# Fitting a minibinder to a bacterial helix-turn-helix protein

The surface this binder covers is mostly one helical face, rich in alanine, with leucines and charged side chains around it. It belongs to a bacterial DNA binding HTH (helix-turn-helix) domain-containing protein, and the 70-residue minibinder lies against it with two helices. Every structure and binding outcome here comes from a computed prediction, with nothing measured.

Target sequence: MVRELRGVIRAMARSSDRPREERRPSLREIAGRAAAEAERQAIRLALQATRGNKSEAARLLRVDYKTLHVKIKQFGISAEQFRQS

Starting binder: SKMEELPDGLADARKFIADHALILEIGRKSGSEEIERQAENWVSTRGRRLLDAAERALAETLEEMAAEAQ

Predicted starting complex, target first:
């Protein structure tokens, strides 16, 4: 354990000269991701609140049904997990 | 360019804020204390972290634009 840990520490030290990285996340990338996460959460909660009823969920979200249907697919949300039995 | 990126970033930030308000409204209108609690928890944890990251990115973008203008 200790000898193996020392080896890992030395390997990390030798690779400390990694290529310089520019700031990869831009404002647009960060804000766009944040907007998408918030929208996905809003859709999930609306489906939970309506027990999978997409028409009622669209009403809560203030979007038309067609728009909601597209976004559910786009975000990979399974509406079936919210269905009433 | 940074000038071109700023308008799109601000539009996404506006949508992000609007969706947070909608999350809370859905929670309140759900009729379920559990869903309302989920909405509030998401906003105060994940939503807060996303907001902080966006605010930091905006500040860095503005600082870079100011330095470039020199």
């Amino acid at each position: 354990m200790v000898r193996e840990l020392r080896g890992v520490i030395r390997a990390m030290a030798r690779s400390s000269d990694r290529p310089r990285e520019e700031r990869r996340p831009s404002l647009r990338e960060i804000a766009g991701r944040a907007a998408a996460e918030a929208e996905r959460q809003a859709i999930r909660l609306a489906l939970q609140a309506t027990r999978g009823n997409k028409s009622e969920a669209a009403r809560l979200l203030r979007v038309d049904y067609k728009t909601l249907h597209v976004k559910i697919k786009q975000f990979g949300i399974s509406a079936e997990q919210f269905r009433q039995s | 360019s940074k000038m071109e990126e700023l308008p799109d970033g601000l539009a996404d930030a506006r949508k992000f804020i609007a969706d947070h308000a909608l999350i809370l409204e859905i929670g309140r209108k759900s009729g379920s204390e559990e869903i309302e609690r989920q909405a509030e928890n998401w906003v105060s944890t994940r939503g807060r972290r996303l907001l902080d990251a966006a605010e930091r990115a905006l500040a860095e973008t503005l600082e870079e634009m100011a330095a470039e203008a020199q």

Each design makes replacements in the best design so far, initially the starting binder.

## 1. Glu5 and Phe16

This design has asparagine in place of Glu5, which grazes target Ser26, Leu27 and Arg28, and tryptophan in place of Phe16, which rests on target Ala34, Ala35 and Ala38. Introducing the pair greatly decreases predicted affinity.

Asn5 makes no lasting contact, and Trp16 trades target Ala38 for Leu5. The binder shifts, separating its Ile26 from target Leu61 and its Ala57 from target Ile30. The larger ring may crowd the interface, though either replacement could be responsible.

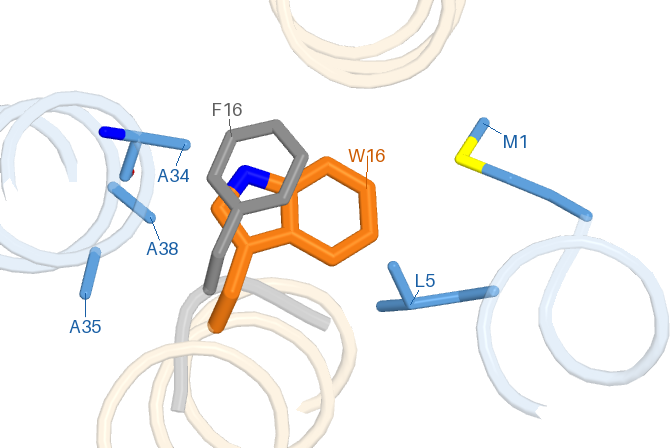
Tryptophan (orange) in place of Phe16 (gray, overlaid on the new pose), with target residues including Leu5, Ala34, Ala35 and Ala38 in blue. Each close-up shows one of several predicted models, with close polar atoms joined by dashes; the text counts only contacts that most of the models share.

## 2. Phe16 and Ala39

Tryptophan in place of Phe16, over the same target alanines, now comes with tyrosine in place of Ala39, which just reaches target Leu45. So, this variant versus the best design so far: it is predicted to bind far more weakly.

No reliable bound arrangement emerges, so there are no new contacts to read. Both replacements add bulk, making crowding a reasonable guess.

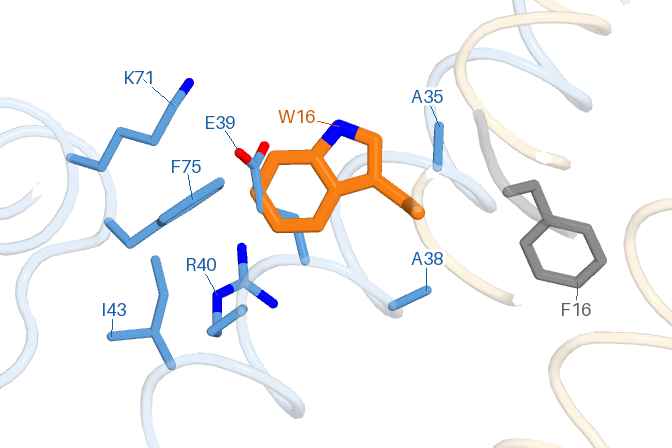
Tryptophan in place of Phe16, laid onto the earlier pose near target Ala35, Ala38 and Glu39.

## 3. Glu5 and Ala53

Leucine goes in place of both Glu5, at the edge of target Ser26 to Arg28, and Ala53, which brushes target Ile30. The way I see it, the pair is a large loss for predicted binding.

Leu5 finds no stable partner, while Leu53 settles against target Ile30. Binder Ile23 gains target Leu45, but binder Ile26 loses target Leu61. These small exchanges don't readily explain such a drop.

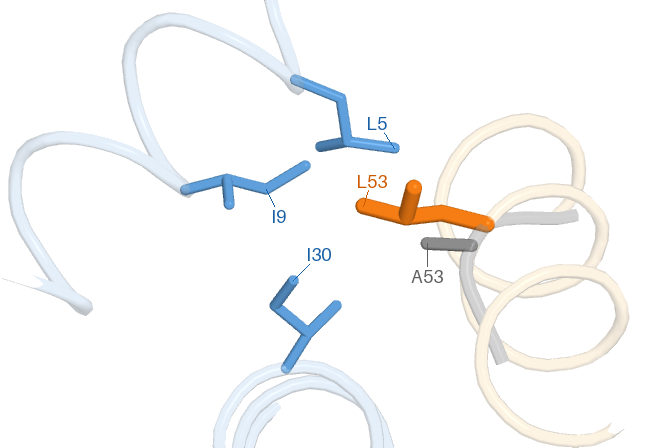
Leucine in place of Ala53, with target Leu5, Ile9 and Ile30.

## 4. Glu4 and Trp42

Here we have aspartate in place of Glu4, which has no regular target partner, and phenylalanine in place of Trp42, which covers target Glu37, Ala38 and Gln41. Introducing them sharply lowers computed affinity.

Asp4 stays free, and Phe42 no longer reaches target Glu37. The binder moves, and its Ala57 leaves target Ile30. I suspect the smaller ring, although it isn't tested alone.

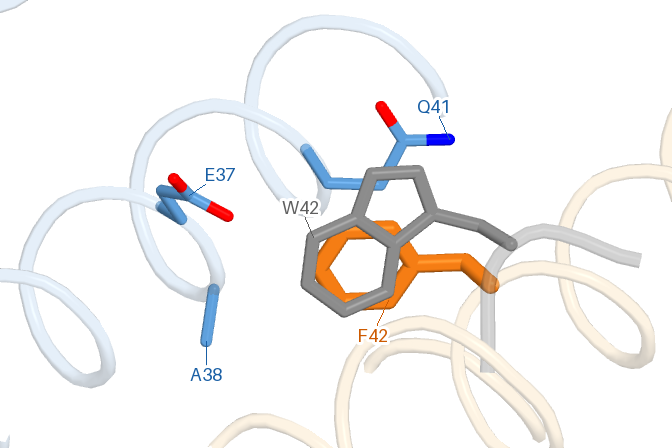
Phenylalanine in place of Trp42, with target Glu37, Ala38 and Gln41.

## 5. Glu60

The replacement is lysine in place of Glu60, which has no consistent target contact in the starting binder. So, the lysine variant versus the best design so far: they are expected to bind about the same.

Lys60 lies against target Arg24, where like charges may offset any benefit of contact. The starting binder stays.

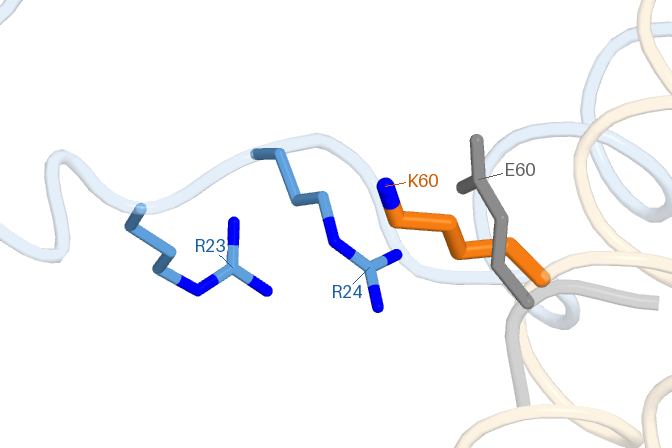
Lysine in place of Glu60, with target Arg23 and Arg24.

## 6. Asp12 and Arg28

This design puts serine in place of Asp12, which sits on target Ala31 and Gly32, and leucine in place of binder Arg28, which makes no lasting target contact. The way I see it, the pair is a gain for predicted binding, and both replacements are carried forward.

Ser12 keeps only target Ala31, Leu28 remains unengaged, and binder Lys15 now leans on target Ala35. A small neutral residue plausibly suits this patch better than a carboxylate, which is costly to shield from water. The two replacements' contributions can't be separated, though.

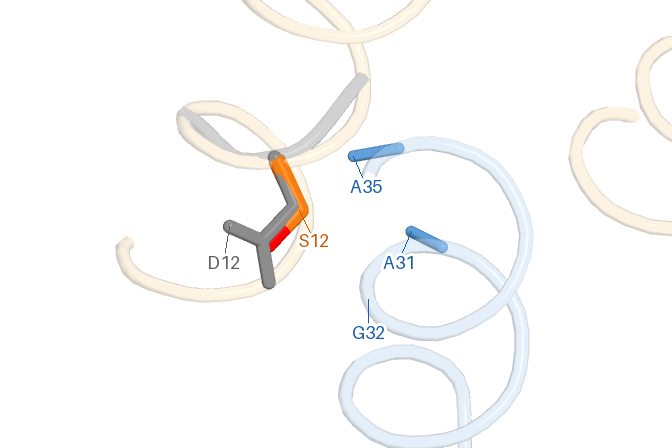
Serine in place of Asp12, with target Ala31, Gly32 and Ala35.

## 7. Phe16

Next is alanine in place of Phe16, whose ring lies over target Ala34, Ala35 and Ala38. Introducing it increases predicted affinity, making this the best design so far.

Ala16 still meets target Ala34 and Ala35, and contacts appear elsewhere: binder His20 with target Ala38, binder Leu22 with target Ala42, and binder Ala54 with target Ala31. My inference is that a ring props the helices apart, whereas a methyl group lets them settle together. That also fits both tryptophan designs.

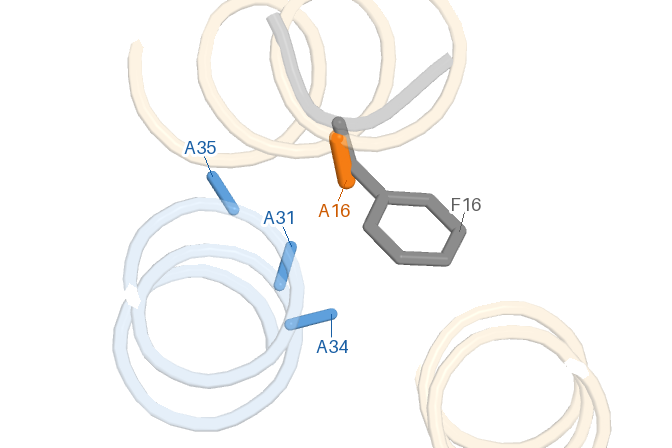
Alanine in place of Phe16, with target Ala31, Ala34 and Ala35.

## 8. Glu55

This design has phenylalanine in place of Glu55, which only skims target Val8. So, the variant versus the best design so far: modelled binding is about equal, and it isn't kept.

Phe55 has no stable contact, and binder His20 loses target Ala38. A hydrophobic ring probably offers little without a surface to bury against.

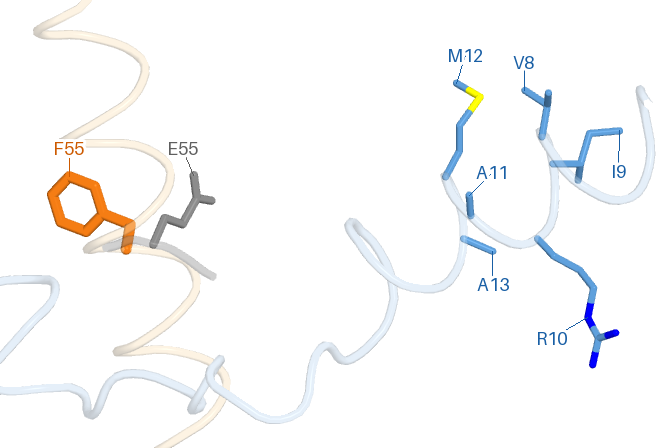
Phenylalanine in place of Glu55, with target Val8 through Ala13.

## 9. Glu55 and Ala59

Alanine in place of Glu55, marginally touching target Val8, comes with threonine in place of Ala59, which lacks a regular partner. The way I see it, this is a non-event for predicted binding, and neither is retained.

Neither new side chain holds on to the target, which suggests both lie outside the working interface.

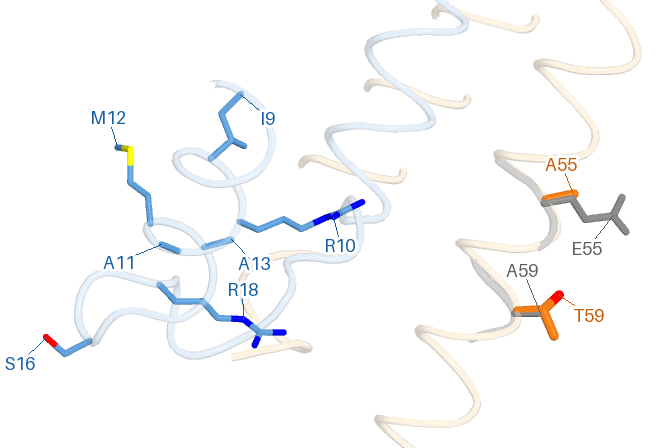
Alanine in place of Glu55 and threonine in place of Ala59, with target residues including Ile9 through Ala13.

## 10. Gln38

Here isoleucine goes in place of Gln38, which lightly contacts target Leu45 and Gln48. Introducing it leaves computed affinity essentially unchanged, so glutamine stays.

Ile38 and binder Ile35 both now press against target Leu45, and binder Ile26 reaches target Leu60. The contacts don't explain why this extra hydrophobic packing brings no benefit.

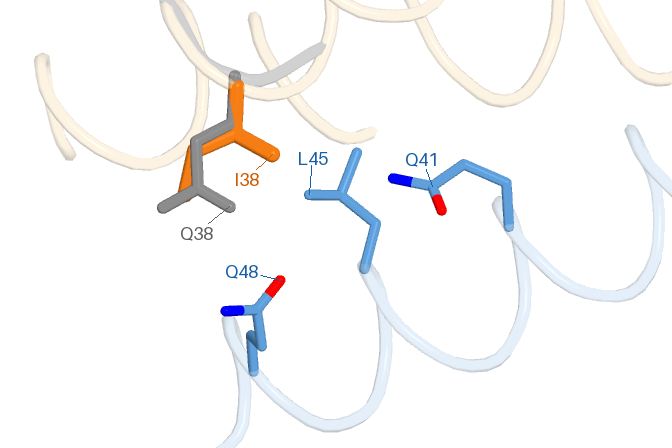
Isoleucine in place of Gln38, with target Gln41, Leu45 and Gln48.

## 11. Arg46 and Glu60

This design has tyrosine in place of Arg46 and aspartate in place of Glu60. In the best design so far, the old residues form salt bridges with target Glu37 and Arg24, respectively. So, the variant versus that design: predicted binding is much the same, and neither replacement is kept.

Tyr46 rests against target Glu37, while Asp60 loses its hold. Both bridges seem dispensable, perhaps because water competes for these charges or tyrosine packing compensates.

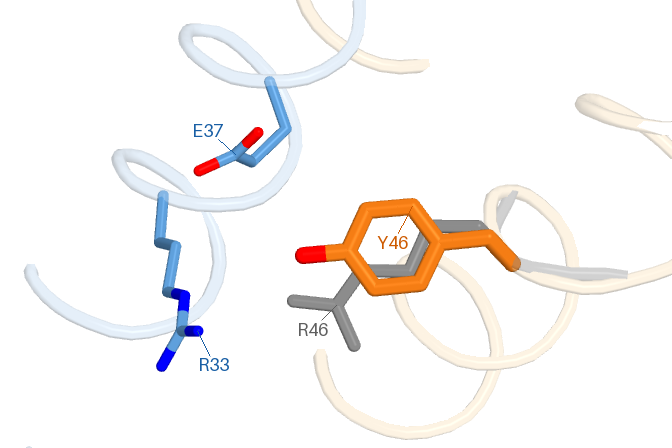
Tyrosine in place of Arg46, with target Arg33 and Glu37.

## 12. Glu55 and Leu58

Aspartate goes in place of Glu55, which grazes target Val8, and tyrosine in place of Leu58, which lies against target Leu27. To my eye, the pair makes no real difference to modelled binding, and it is set aside.

Asp55 has no lasting partner, and Tyr58 keeps target Leu27. The ring apparently does the leucine's job.

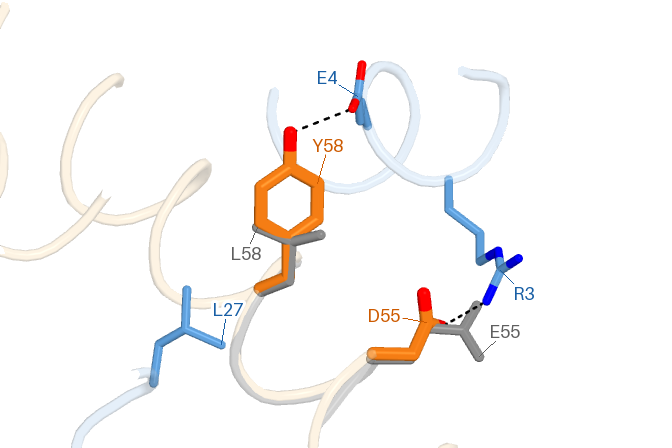
Aspartate in place of Glu55 and tyrosine in place of Leu58, with target Arg3, Glu4 and Leu27.

## 13. Ser30

The replacement is glutamate in place of Ser30, which makes glancing contact with target Ala49. Introducing it greatly decreases predicted affinity, so serine stays.

The complex can't be placed with confidence, so any explanation is tentative. A long, charged side chain may have neither room nor enough water beside that alanine.

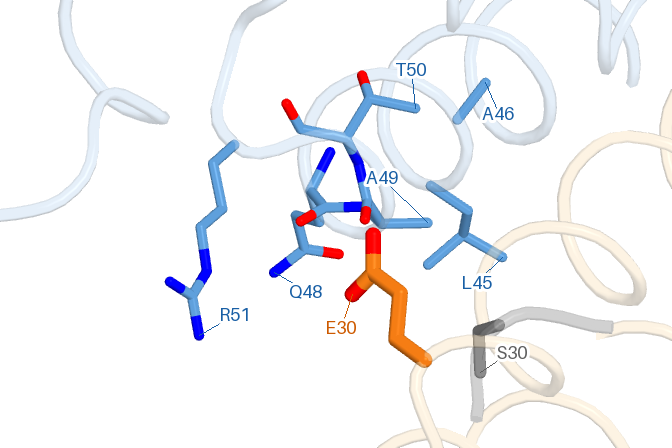
Glutamate in place of Ser30, laid onto the earlier pose near target Leu45, Gln48, Ala49 and Thr50.

## 14. Trp42 and Ala59

Serine in place of Trp42, which spans target Glu37, Ala38 and Gln41, comes with tryptophan in place of the unengaged Ala59. So, this variant versus the best design so far: it is expected to bind far more weakly, and it is dropped.

Ser42 retains only target Gln41, while Trp59 reaches target Leu5. As in design 4, lost coverage at position 42 is the likely cause, but the second replacement again prevents certainty.

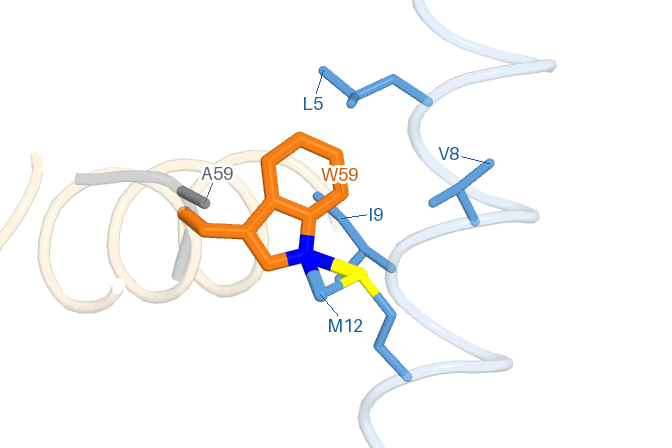
Tryptophan in place of Ala59, with target Leu5, Val8, Ile9 and Met12.

## 15. Glu60

Here we have tryptophan in place of Glu60, the salt-bridge partner of target Arg24. The way I see it, this is neutral for predicted binding, and glutamate remains.

Trp60 lies against the same arginine. Aromatic rings pair well with arginine, but similar outcomes with lysine and aspartate suggest this position simply matters little.

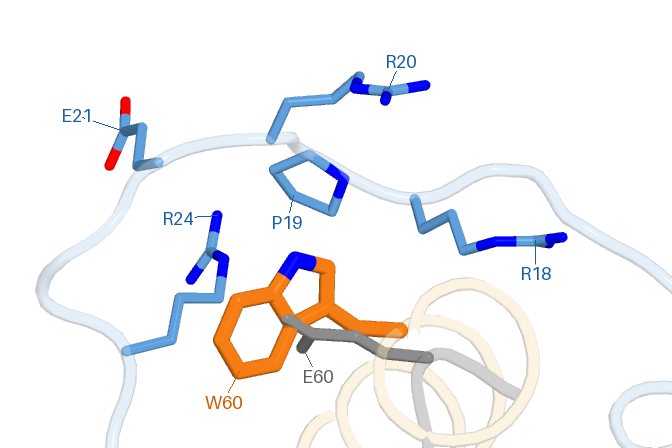
Tryptophan in place of Glu60, with target Arg18 through Glu21 and Arg24.

## 16. Glu55

This design puts tyrosine in place of Glu55, on the fringe of target Val8. Introducing it leaves expected affinity about where it is, and it isn't carried forward.

Tyr55 makes no persistent contact, and binder Leu22 loses target Ala42. Like phenylalanine, it seems to find nothing to grip.

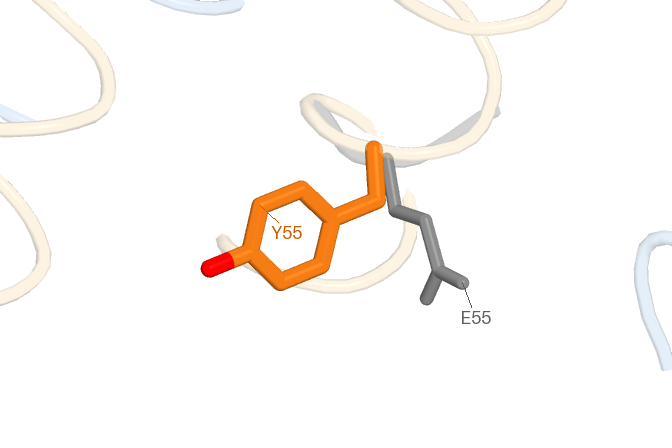
Tyrosine in place of Glu55, with no target residue near enough to draw.

## 17. Asp19

Histidine goes in place of Asp19, which touches target Ala38 and Glu39, close to the latter's negative charge. So, the histidine variant versus the best design so far: computed binding is about level, and aspartate stays.

His19 keeps both contacts without the repulsion. The binder shifts, so that its Glu5 hydrogen-bonds to the backbone of target Leu27 and its Ile23 meets target Leu45. However, binder Lys15 loses target Ala35 and its salt bridge to target Glu39, and binder His20 leaves target Ala38. Gains and losses plausibly cancel.

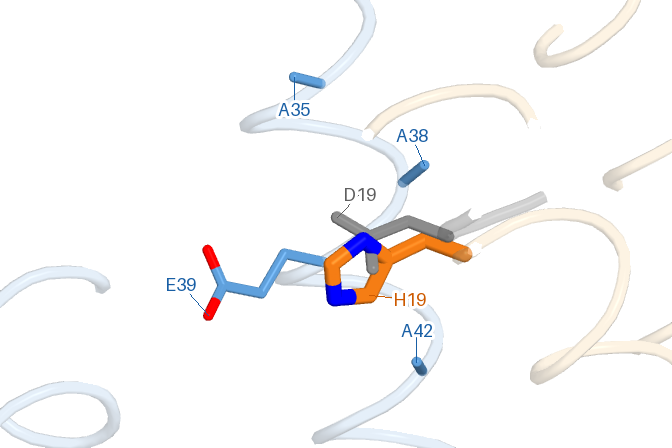
Histidine in place of Asp19, with target Ala35, Ala38, Glu39 and Ala42.

## 18. Glu55

Next is leucine in place of Glu55, which just brushes target Val8. The way I see it, this is a non-event for modelled binding, and it isn't retained.

Leu55 has no regular partner. In a shifted pose, binder Glu5 hydrogen-bonds to the target Leu27 backbone and binder Leu50 reaches target Arg33, while binder His20 and Leu22 lose target Ala38 and Ala42, respectively. It looks like an even trade.

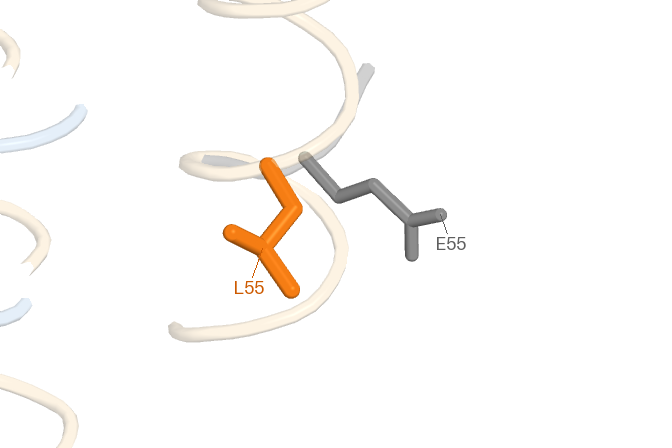
Leucine in place of Glu55, with no target residue close enough to show.

## 19. Ile35

This design has valine in place of Ile35, which sits against target Gln48 and Ala49. Introducing it leaves predicted affinity roughly unchanged, so isoleucine stays.

Val35 keeps both partners and adds target Leu45. Either branched hydrophobic side chain appears to fit.

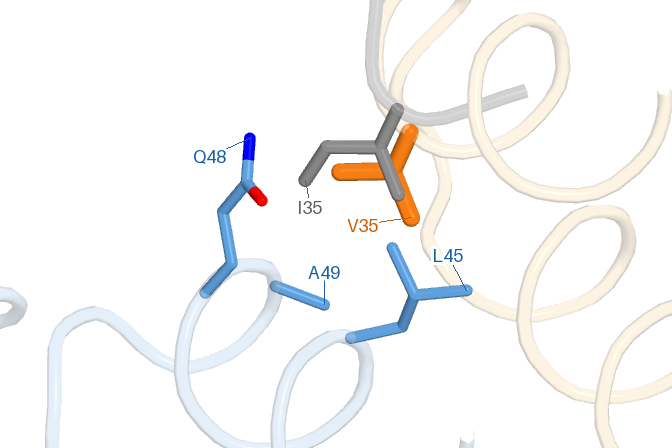
Valine in place of Ile35, with target Leu45, Gln48 and Ala49.

## The best design overall

Design 7 comes out on top, with serine in place of Asp12, alanine in place of Phe16 and leucine in place of Arg28. It is predicted to bind far better than the starting binder, and its modelled interface is a confident one.

Its sequence: SKMEELPDGLASARKAIADHALILEIGLKSGSEEIERQAENWVSTRGRRLLDAAERALAETLEEMAAEAQ

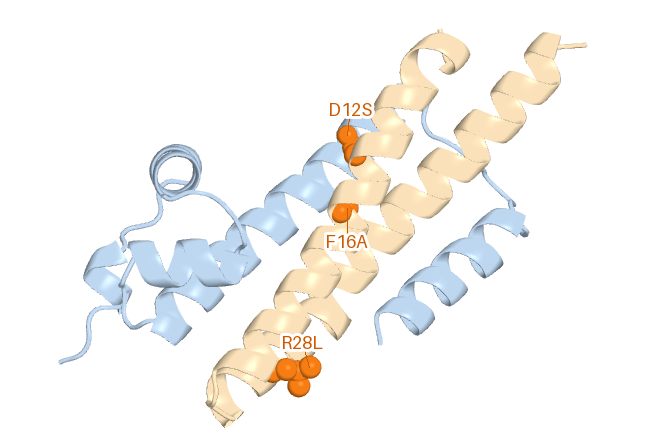
The whole complex, with the target pale blue, the binder pale orange, and binder Ser12, Ala16 and Leu28 as orange spheres.

## What this target wants from a binder

The predictions favor small side chains opposite target Ala31 to Ala35. Alanine at binder position 16 has the clearest support, while serine at 12 is supported only together with leucine at 28.

Around that close approach, they favor keeping larger hydrophobic residues. Binder Trp42 covers target Glu37, Ala38 and Gln41, and both designs that shrink it fare much worse, each with a second replacement. Binder Leu22, Ile23 and Ile26 cover the region of target Ala42, Leu45 and Leu61, and binder Leu50, Ala54 and Ala57 line target Leu27 to Ala34, though none of these is varied. Binder position 35 accepts isoleucine or valine, and 58 accepts leucine or tyrosine.

Binder Lys15 and Glu25 pair with target Glu39 and Arg62, but the salt bridges at binder positions 46 and 60 look replaceable, and nothing tried at 55 improves predicted binding. What the predictions argue against is a bulky ring at binder position 16, glutamate in place of the small Ser30 and, less certainly, a smaller side chain at 42.